# Side-chain preferences of a minibinder against an ascorbate-specific EIIA protein

The target was the ascorbate-specific PTS system EIIA component from Spirochaetaceae.

Target sequence: MPSFVQRLVDAGTVATGVAARDWEEAIRSGGKMMVDAGLCESRYIDAIIENHKNFGPYFIVAPGIAMPHAKPENGVLKTGYAFVMLHTPVAFGDEENDPVDMLIFAGAVNREEHNEEVVAQVAELCDSDEYIGRLRASSNRDEVIAVLKDFDRAFQAGELE

Starting binder sequence: MELLERLAERLKQLAMKAKTDPEAREEYLRVFEAFAKEVEKQEKKEEEEGLSEEESKELGSYQLIWIHSYFRYRMLRR

Modelled complex:
Amino acid sequence: MPSFVQRLVDAGTVATGVAARDWEEAIRSGGKMMVDAGLCESRYIDAIIENHKNFGPYFIVAPGIAMPHAKPENGVLKTGYAFVMLHTPVAFGDEENDPVDMLIFAGAVNREEHNEEVVAQVAELCDSDEYIGRLRASSNRDEVIAVLKDFDRAFQAGELE
Amino acid sequence: MELLERLAERLKQLAMKAKTDPEAREEYLRVFEAFAKEVEKQEKKEEEEGLSEEESKELGSYQLIWIHSYFRYRMLRR
């Protein structure tokens, strides 16, 4: 079963220096990567935005880090992710964790796969000050991918505990 | 659904205090585990028996809360 990082690399859904004026523009920009890669329909991105409007910033999961997602039935086609570093951080409305500079879009075809693969791996990444710091210090897509691959190696080897 | 509402509200009440108070931290961990178990129970019920439209929408909101609370749960367990 491909890891979170392997799915990012295979889909090519990693971007840095992404410009966005606000949280909605940030979500639509990264969401387009998901749609263009065939991971979800555009209505999945609409559902993410609607969830934020209706329920607030529930997908802001760590200082500066959002995990935009919606329900699988809202248009996920294939389990996959997108990783976006914003050029300039934007506010999402979570006073504890704002502003956001890192978005990890997630789409899984069912809730079991979402919880066991997506959330657990993303949570482990977000808990690592070292890897988050290295991601934030990266200047381009290739540097981000290299950091993510190192994280994946360490995660698979049980070295992060 | 009354249990899910109570547990979600308790998680909200404990969230900030759990960062600095060991007793609140331990209670947050216990409440989250109970919340996660109840979410799973309602998901099984939806799959096996069905839920009303209202209940399904409520469950959806608790699934969002679950994800957010899980990240805090993991941080607090460190």

The binder was a 78-residue minibinder that laid its third helix across the site. Near one end of that helix, the target presented the rings of F55, Y58 and H69. Further along, target residues V61, M67, V119, V122, A123 and C126 formed a nonpolar pocket around binder F71. Charges bordered the site: target E96 paired with binder K19 and R72, target R111 with binder E43, and target E124 and D127 with binder R74.

All structures and binding effects here were computed, and only experiments could confirm them. Each variant was built on the best design so far, called the parent, and compared with it.

## 1. K19E

Swapping in K19E gave a weaker predicted binder. In the parent, this lysine on helix 1 formed a salt bridge with target E96. A glutamate would put like charges together, which is the likely cause, but the variant could not be placed reliably on the target, so its contacts were unknown. K19 stayed.

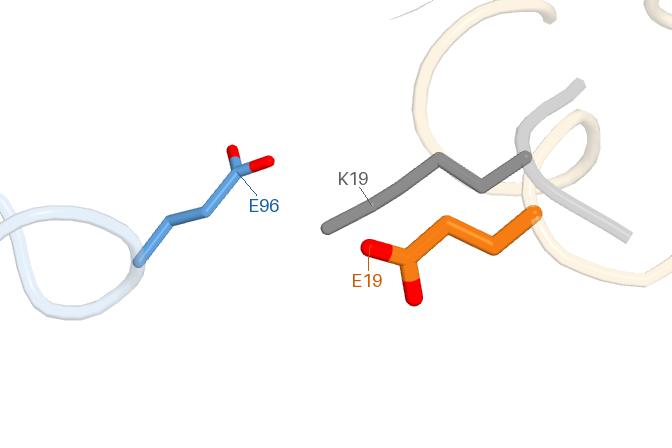
K19E laid onto the parent's pose, with the old side chain in gray, the new one in orange and target E96 in blue. In every panel, a dashed line is a polar contact in that particular model; the discussion ignores those that don't recur across predictions.

## 2. L64N

Predicted affinity went up with L64N. The leucine on helix 3 had rested against target F55, whereas the asparagine lay against target Y58. Elsewhere, binder H68 gained a hydrogen bond to target D94, binder W66 moved from target N115 to V119, and binder R74 added packing against target D127. The benefit may have come from this wider adjustment more than from the amide itself. The variant became the parent.

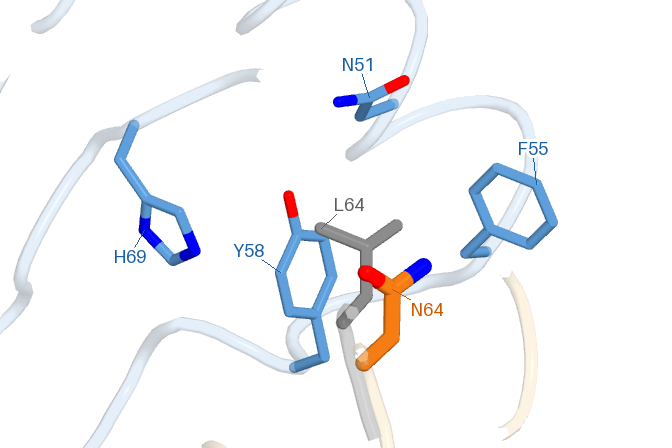
L64N with target N51, F55, Y58 and H69.

## 3. R74N

Per the model, R74N probably lowered affinity. The arginine, late in helix 3, had lain against target A123 and D127 and formed salt bridges with E124 and D127. Asparagine still touched A123 and hydrogen-bonded to D127, but a short, neutral side chain cannot replace those charge pairs, which likely explains the loss. Binder I67 also came away from target V119. R74 was retained.

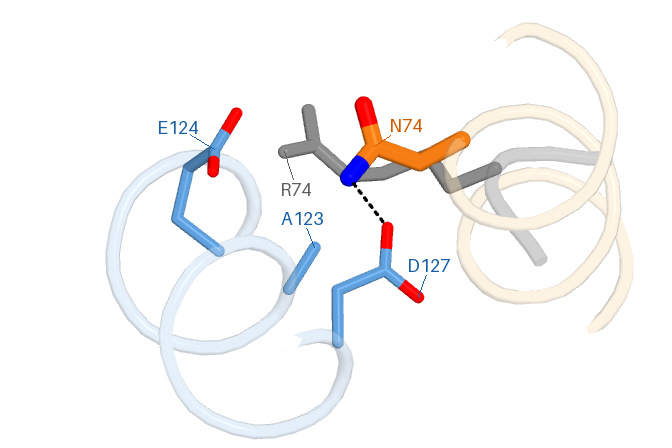
R74N with target A123, E124 and D127.

## 4. I67V

The computed effect of I67V on binding was favorable. The isoleucine, midway along helix 3, had touched target M67, H69 and V119. Valine kept only the H69 contact, while binder I65 now reached target Y58. Removing a methyl group may have let the helix settle more comfortably, though the contacts alone did not establish this. V67 was carried forward.

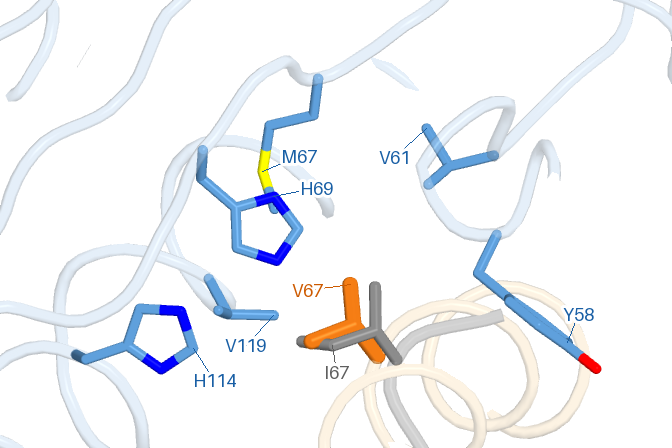
I67V with target Y58, V61, M67, H69, H114 and V119.

## 5. Y70R

With Y70R swapped in, the binder ended up much weaker in the model. The tyrosine on helix 3 had covered target V119, A120 and A123, and arginine reached only V119. Those small nonpolar side chains offer a ring a surface to lie on but give a charge no partner, so the substitution probably traded useful packing for a poorly satisfied guanidinium group. The parent kept Y70.

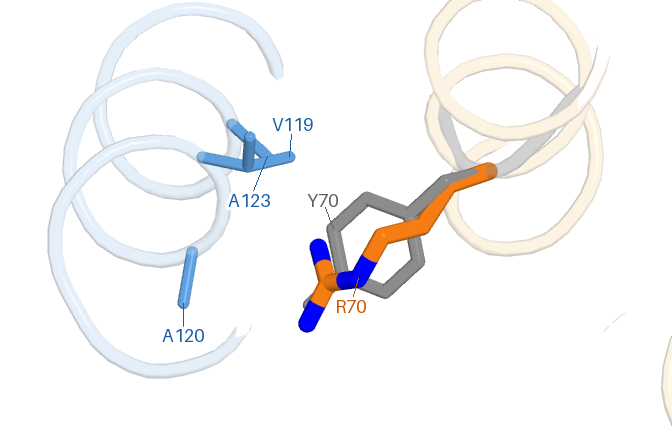
Y70R with target V119, A120 and A123.

## 6. F71Y

Predicted affinity fell sharply with F71Y. The phenylalanine had occupied the pocket of target V61, M67, V119, V122, A123 and C126. Tyrosine stayed there, losing M67 and forming hydrogen bonds to the backbone of V119 and A123, while binder R78 lost its packing against target D127.

Backbone groups in a helix usually have partners already, so the new bonds probably did little to repay the cost of dehydrating a hydroxyl and fitting it into the pocket. F71 stayed.

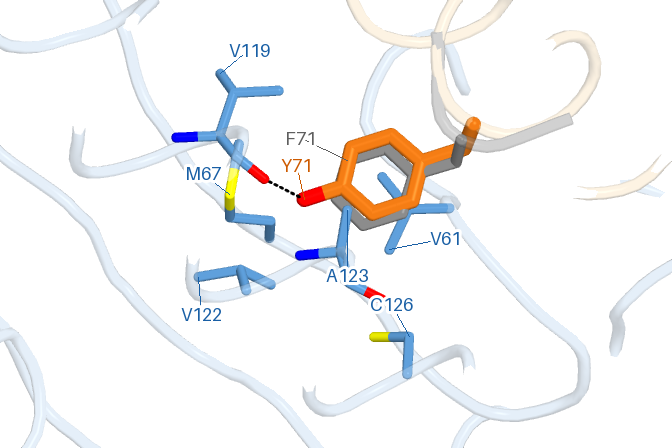
F71Y with target V61, M67, V119, V122, A123 and C126.

## 7. S61K

According to the model, S61K probably raised affinity. At this position early in helix 3, serine and lysine both touched target F55, and no new partner appeared to explain the gain. One possibility is that lysine's methylene groups covered the ring better while its charged tip remained in water. K61 became part of the parent.

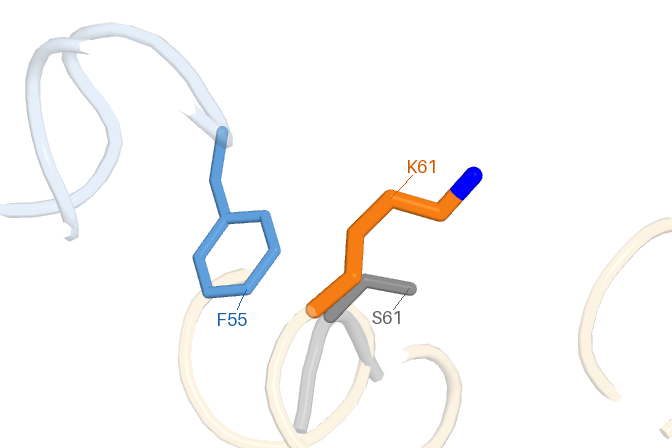
S61K with target F55.

## 8. N64L

N64L, which restored the starting residue, had a favorable predicted effect on binding. Asparagine had touched target Y58, whereas leucine nestled against target N51, F55 and H69. Binder Q63 also gained packing against target R111, and binder V67 against target V119.

The opposite substitution had helped in variant 2, but the binder had since acquired V67 and K61. In that setting leucine made broader contact than at the start, suggesting that the preference at position 64 depended on its neighbors. Neither neighbor could be singled out as responsible. L64 was carried forward.

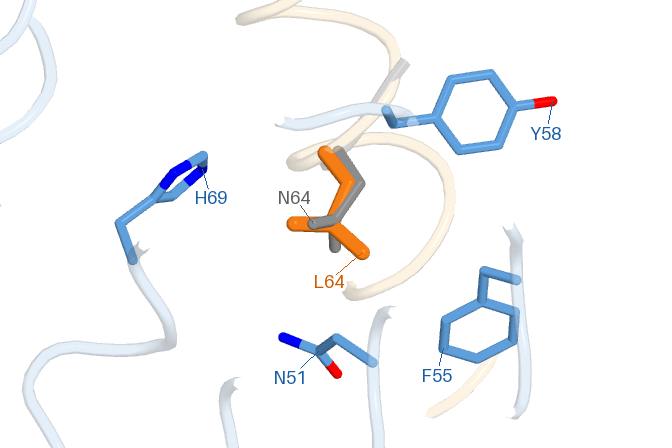
N64L with target N51, F55, Y58 and H69.

## 9. K61L

Putting in K61L left a far weaker predicted binder. Leucine kept the lysine's contact with target F55 and added Y58, while binder K57 and L64 picked up target F55 and Y58, respectively. Binder Q63, however, lost both its hydrogen bond and its packing with target R111. The branched side chain may have shifted the helix toward the aromatic patch at the expense of the overall fit. K61 was retained.

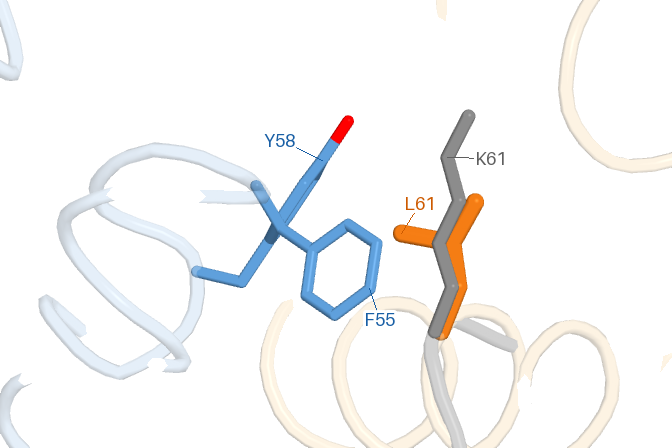
K61L with target F55 and Y58.

## 10. R72Y

Predicted affinity stayed about the same with R72Y. The arginine on helix 3 had formed a salt bridge with target E96, which tyrosine only grazed. That bridge apparently contributed little, perhaps because binder K19 could pair with the same carboxylate. The parent was unchanged.

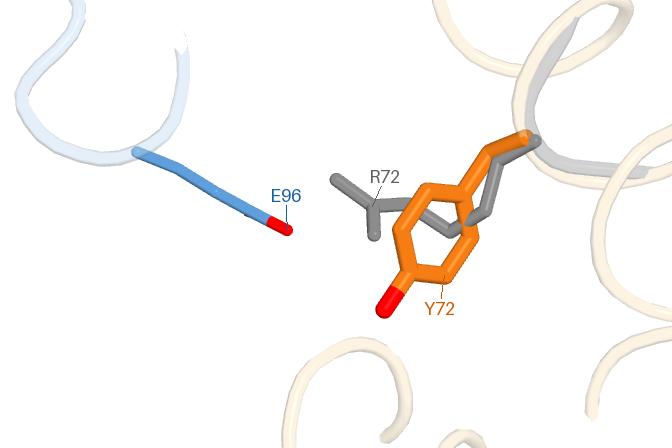
R72Y with target E96.

## 11. R74Y

The model indicated that R74Y probably reduced affinity. Tyrosine lay against target A123, E124 and D127 and hydrogen-bonded to E124, but the arginine's salt bridges to E124 and D127 were gone. Binder E43, Q63 and R78 also lost hydrogen bonds to the target. As with asparagine, a neutral hydrogen-bond donor seemed a poor substitute for a positive charge beside this acidic pair. R74 stayed.

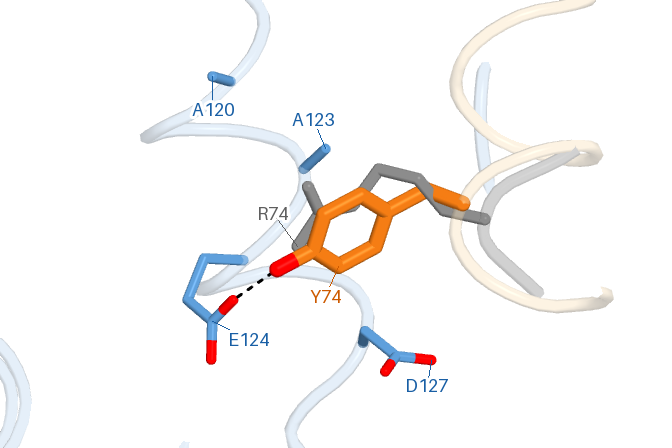
R74Y with target A120, A123, E124 and D127.

## 12. V67Q

The computed effect of V67Q was strongly unfavorable. Valine had sat against target H69 and V119. Glutamine kept both, reached target M67 and formed hydrogen bonds to target H69 and H114, but binder F71 lost its own contact with M67. The longer, polar side chain may have been costly to bury and may have crowded the neighboring pocket, consistent with valine's earlier advantage over isoleucine. V67 was kept.

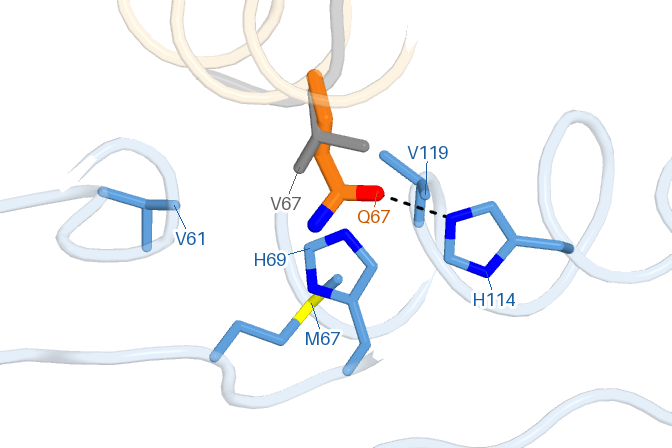
V67Q with target V61, M67, H69, H114 and V119.

## 13. G60I

With G60I swapped in, the binder was predicted to bind much like the parent. The glycine on helix 3 had only brushed target K71, whereas isoleucine packed against target F55 and K71. Binder L64 and Y70 gained packing too, but binder S56 lost its backbone hydrogen bond to target K71, and binder Q63 let go of target R111. Gains and losses may have cancelled. G60 remained.

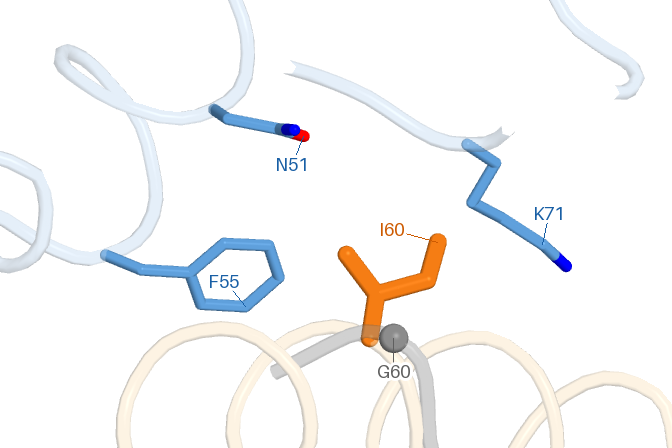
G60I with target N51, F55 and K71.

## 14. M16Y

Predicted affinity for the M16Y variant was essentially unchanged. The methionine on helix 1 had made only marginal contact with target E96, and tyrosine found no consistent partner. There was apparently little interaction to lose at this edge of the interface, and the substitution was not adopted.

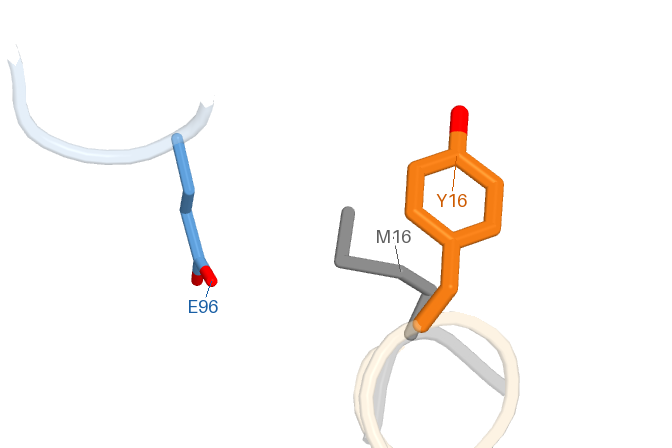
M16Y with target E96.

## 15. K61N

Per the model, K61N probably lowered affinity by a large margin. Like lysine, asparagine touched target F55, and it added a hydrogen bond to target K71. Binder L64 gained packing against target Y58 and A70. Hydrogen bonds were lost, however, from the binder's S56 backbone, E43 and Q63 to target K71, N115 and R111, respectively.

Both unfavorable replacements of K61 thus disturbed the surrounding polar contacts. G60I had shed some of the same bonds without a net penalty, so this was at best a partial explanation. K61 stayed.

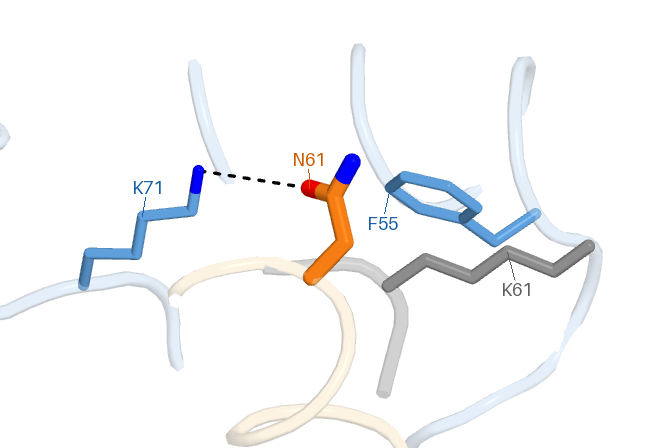
K61N with target F55 and K71.

## 16. Q13E

Q13E had no appreciable effect on computed binding. Neither glutamine nor glutamate at this helix 1 position made a lasting contact with the target, so the new charge was presumably too remote to matter. The parent kept Q13.

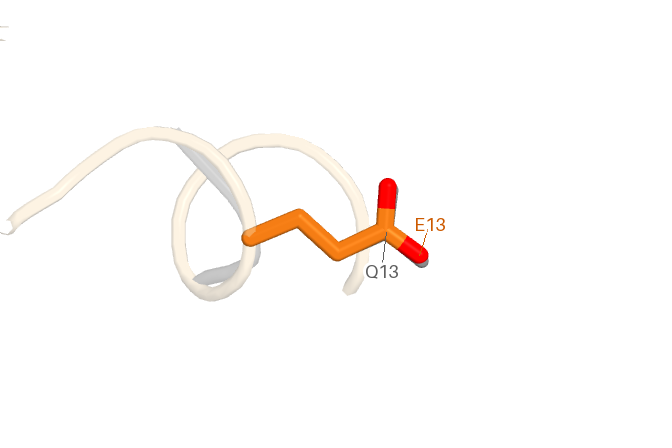
Q13E, with no target residue near enough to be drawn.

## 17. R72I

Swapping in R72I left predicted binding about level with the parent's. Isoleucine gave up the salt bridge to target E96 and made no stable contact of its own, while binder Y70 gained packing against target A123. Together with R72Y, this suggested that the bridge from position 72 was dispensable. With no improvement to carry forward, R72 remained.

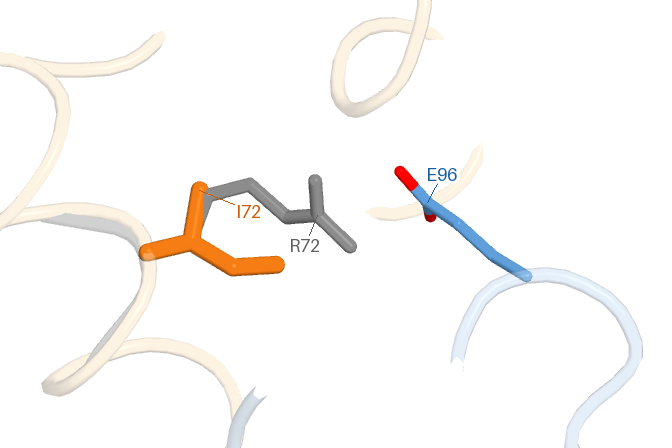
R72I with target E96.

## 18. S56W

Predicted affinity held roughly steady with S56W. The serine near the start of helix 3 had hydrogen-bonded to target K71 through its backbone. Tryptophan preserved that bond and added packing against the same lysine. A main-chain bond can survive a change of side chain, and contact with a flexible lysine probably added little. The parent was retained.

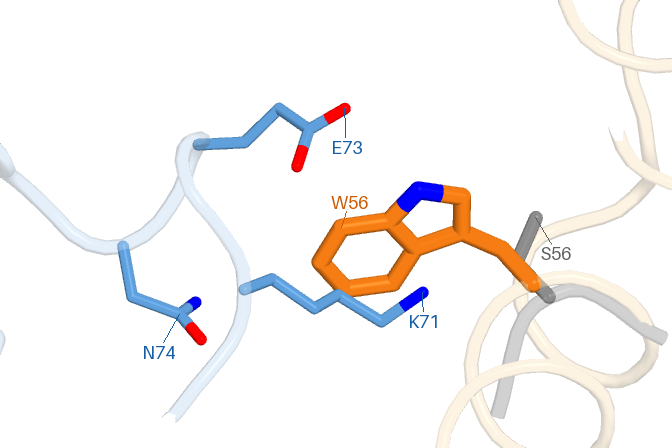
S56W with target K71, E73 and N74.

## The final design and what the target wants

The best design was variant 8, whose predicted binding was far better than the start's and whose interface was modelled with confidence. Because position 64 had returned to leucine, its net change was S61K+I67V.

Final binder sequence: MELLERLAERLKQLAMKAKTDPEAREEYLRVFEAFAKEVEKQEKKEEEEGLSEEESKELGKYQLIWVHSYFRYRMLRR

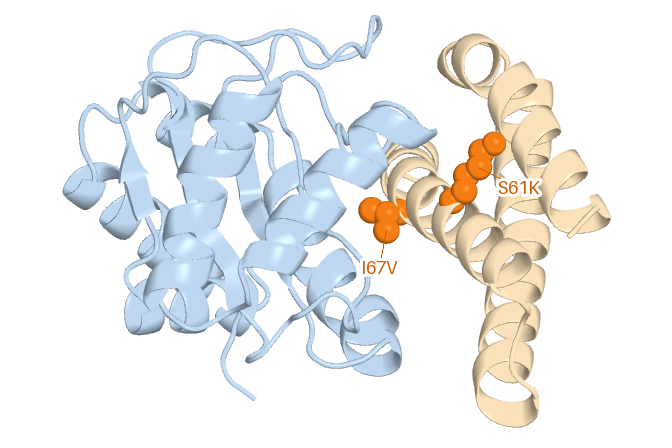
The final complex, with the target in pale blue, the binder in pale orange and the side chains changed by S61K+I67V as orange spheres.

The predictions favored an interface carried by binder helix 3, with a nonpolar center: phenylalanine at 71 in the pocket, tyrosine at 70 over target V119, and a compact valine at 67 beside target H69. Against target F55, they preferred lysine at binder position 61 to serine, leucine or asparagine. Leucine was preferred to asparagine at 64 once K61 and V67 were present.

At the rim, they favored positive charges at binder position 74, facing target E124 and D127, and at 19, facing target E96, although only a charge reversal was tried at 19. Binder positions 13, 16, 56, 60 and 72 tolerated the substitutions tested without benefiting from them.

The changes most worth avoiding, by these predictions, were a hydroxyl on the ring at 71, arginine at 70, glutamine at 67, and leucine or asparagine at 61, followed by a neutral residue at 74 or an acid at 19. Several of these made new hydrogen bonds and still lowered computed affinity, which suggested that a well-fitted nonpolar center with complementary charges at its edge mattered more than added polar contacts.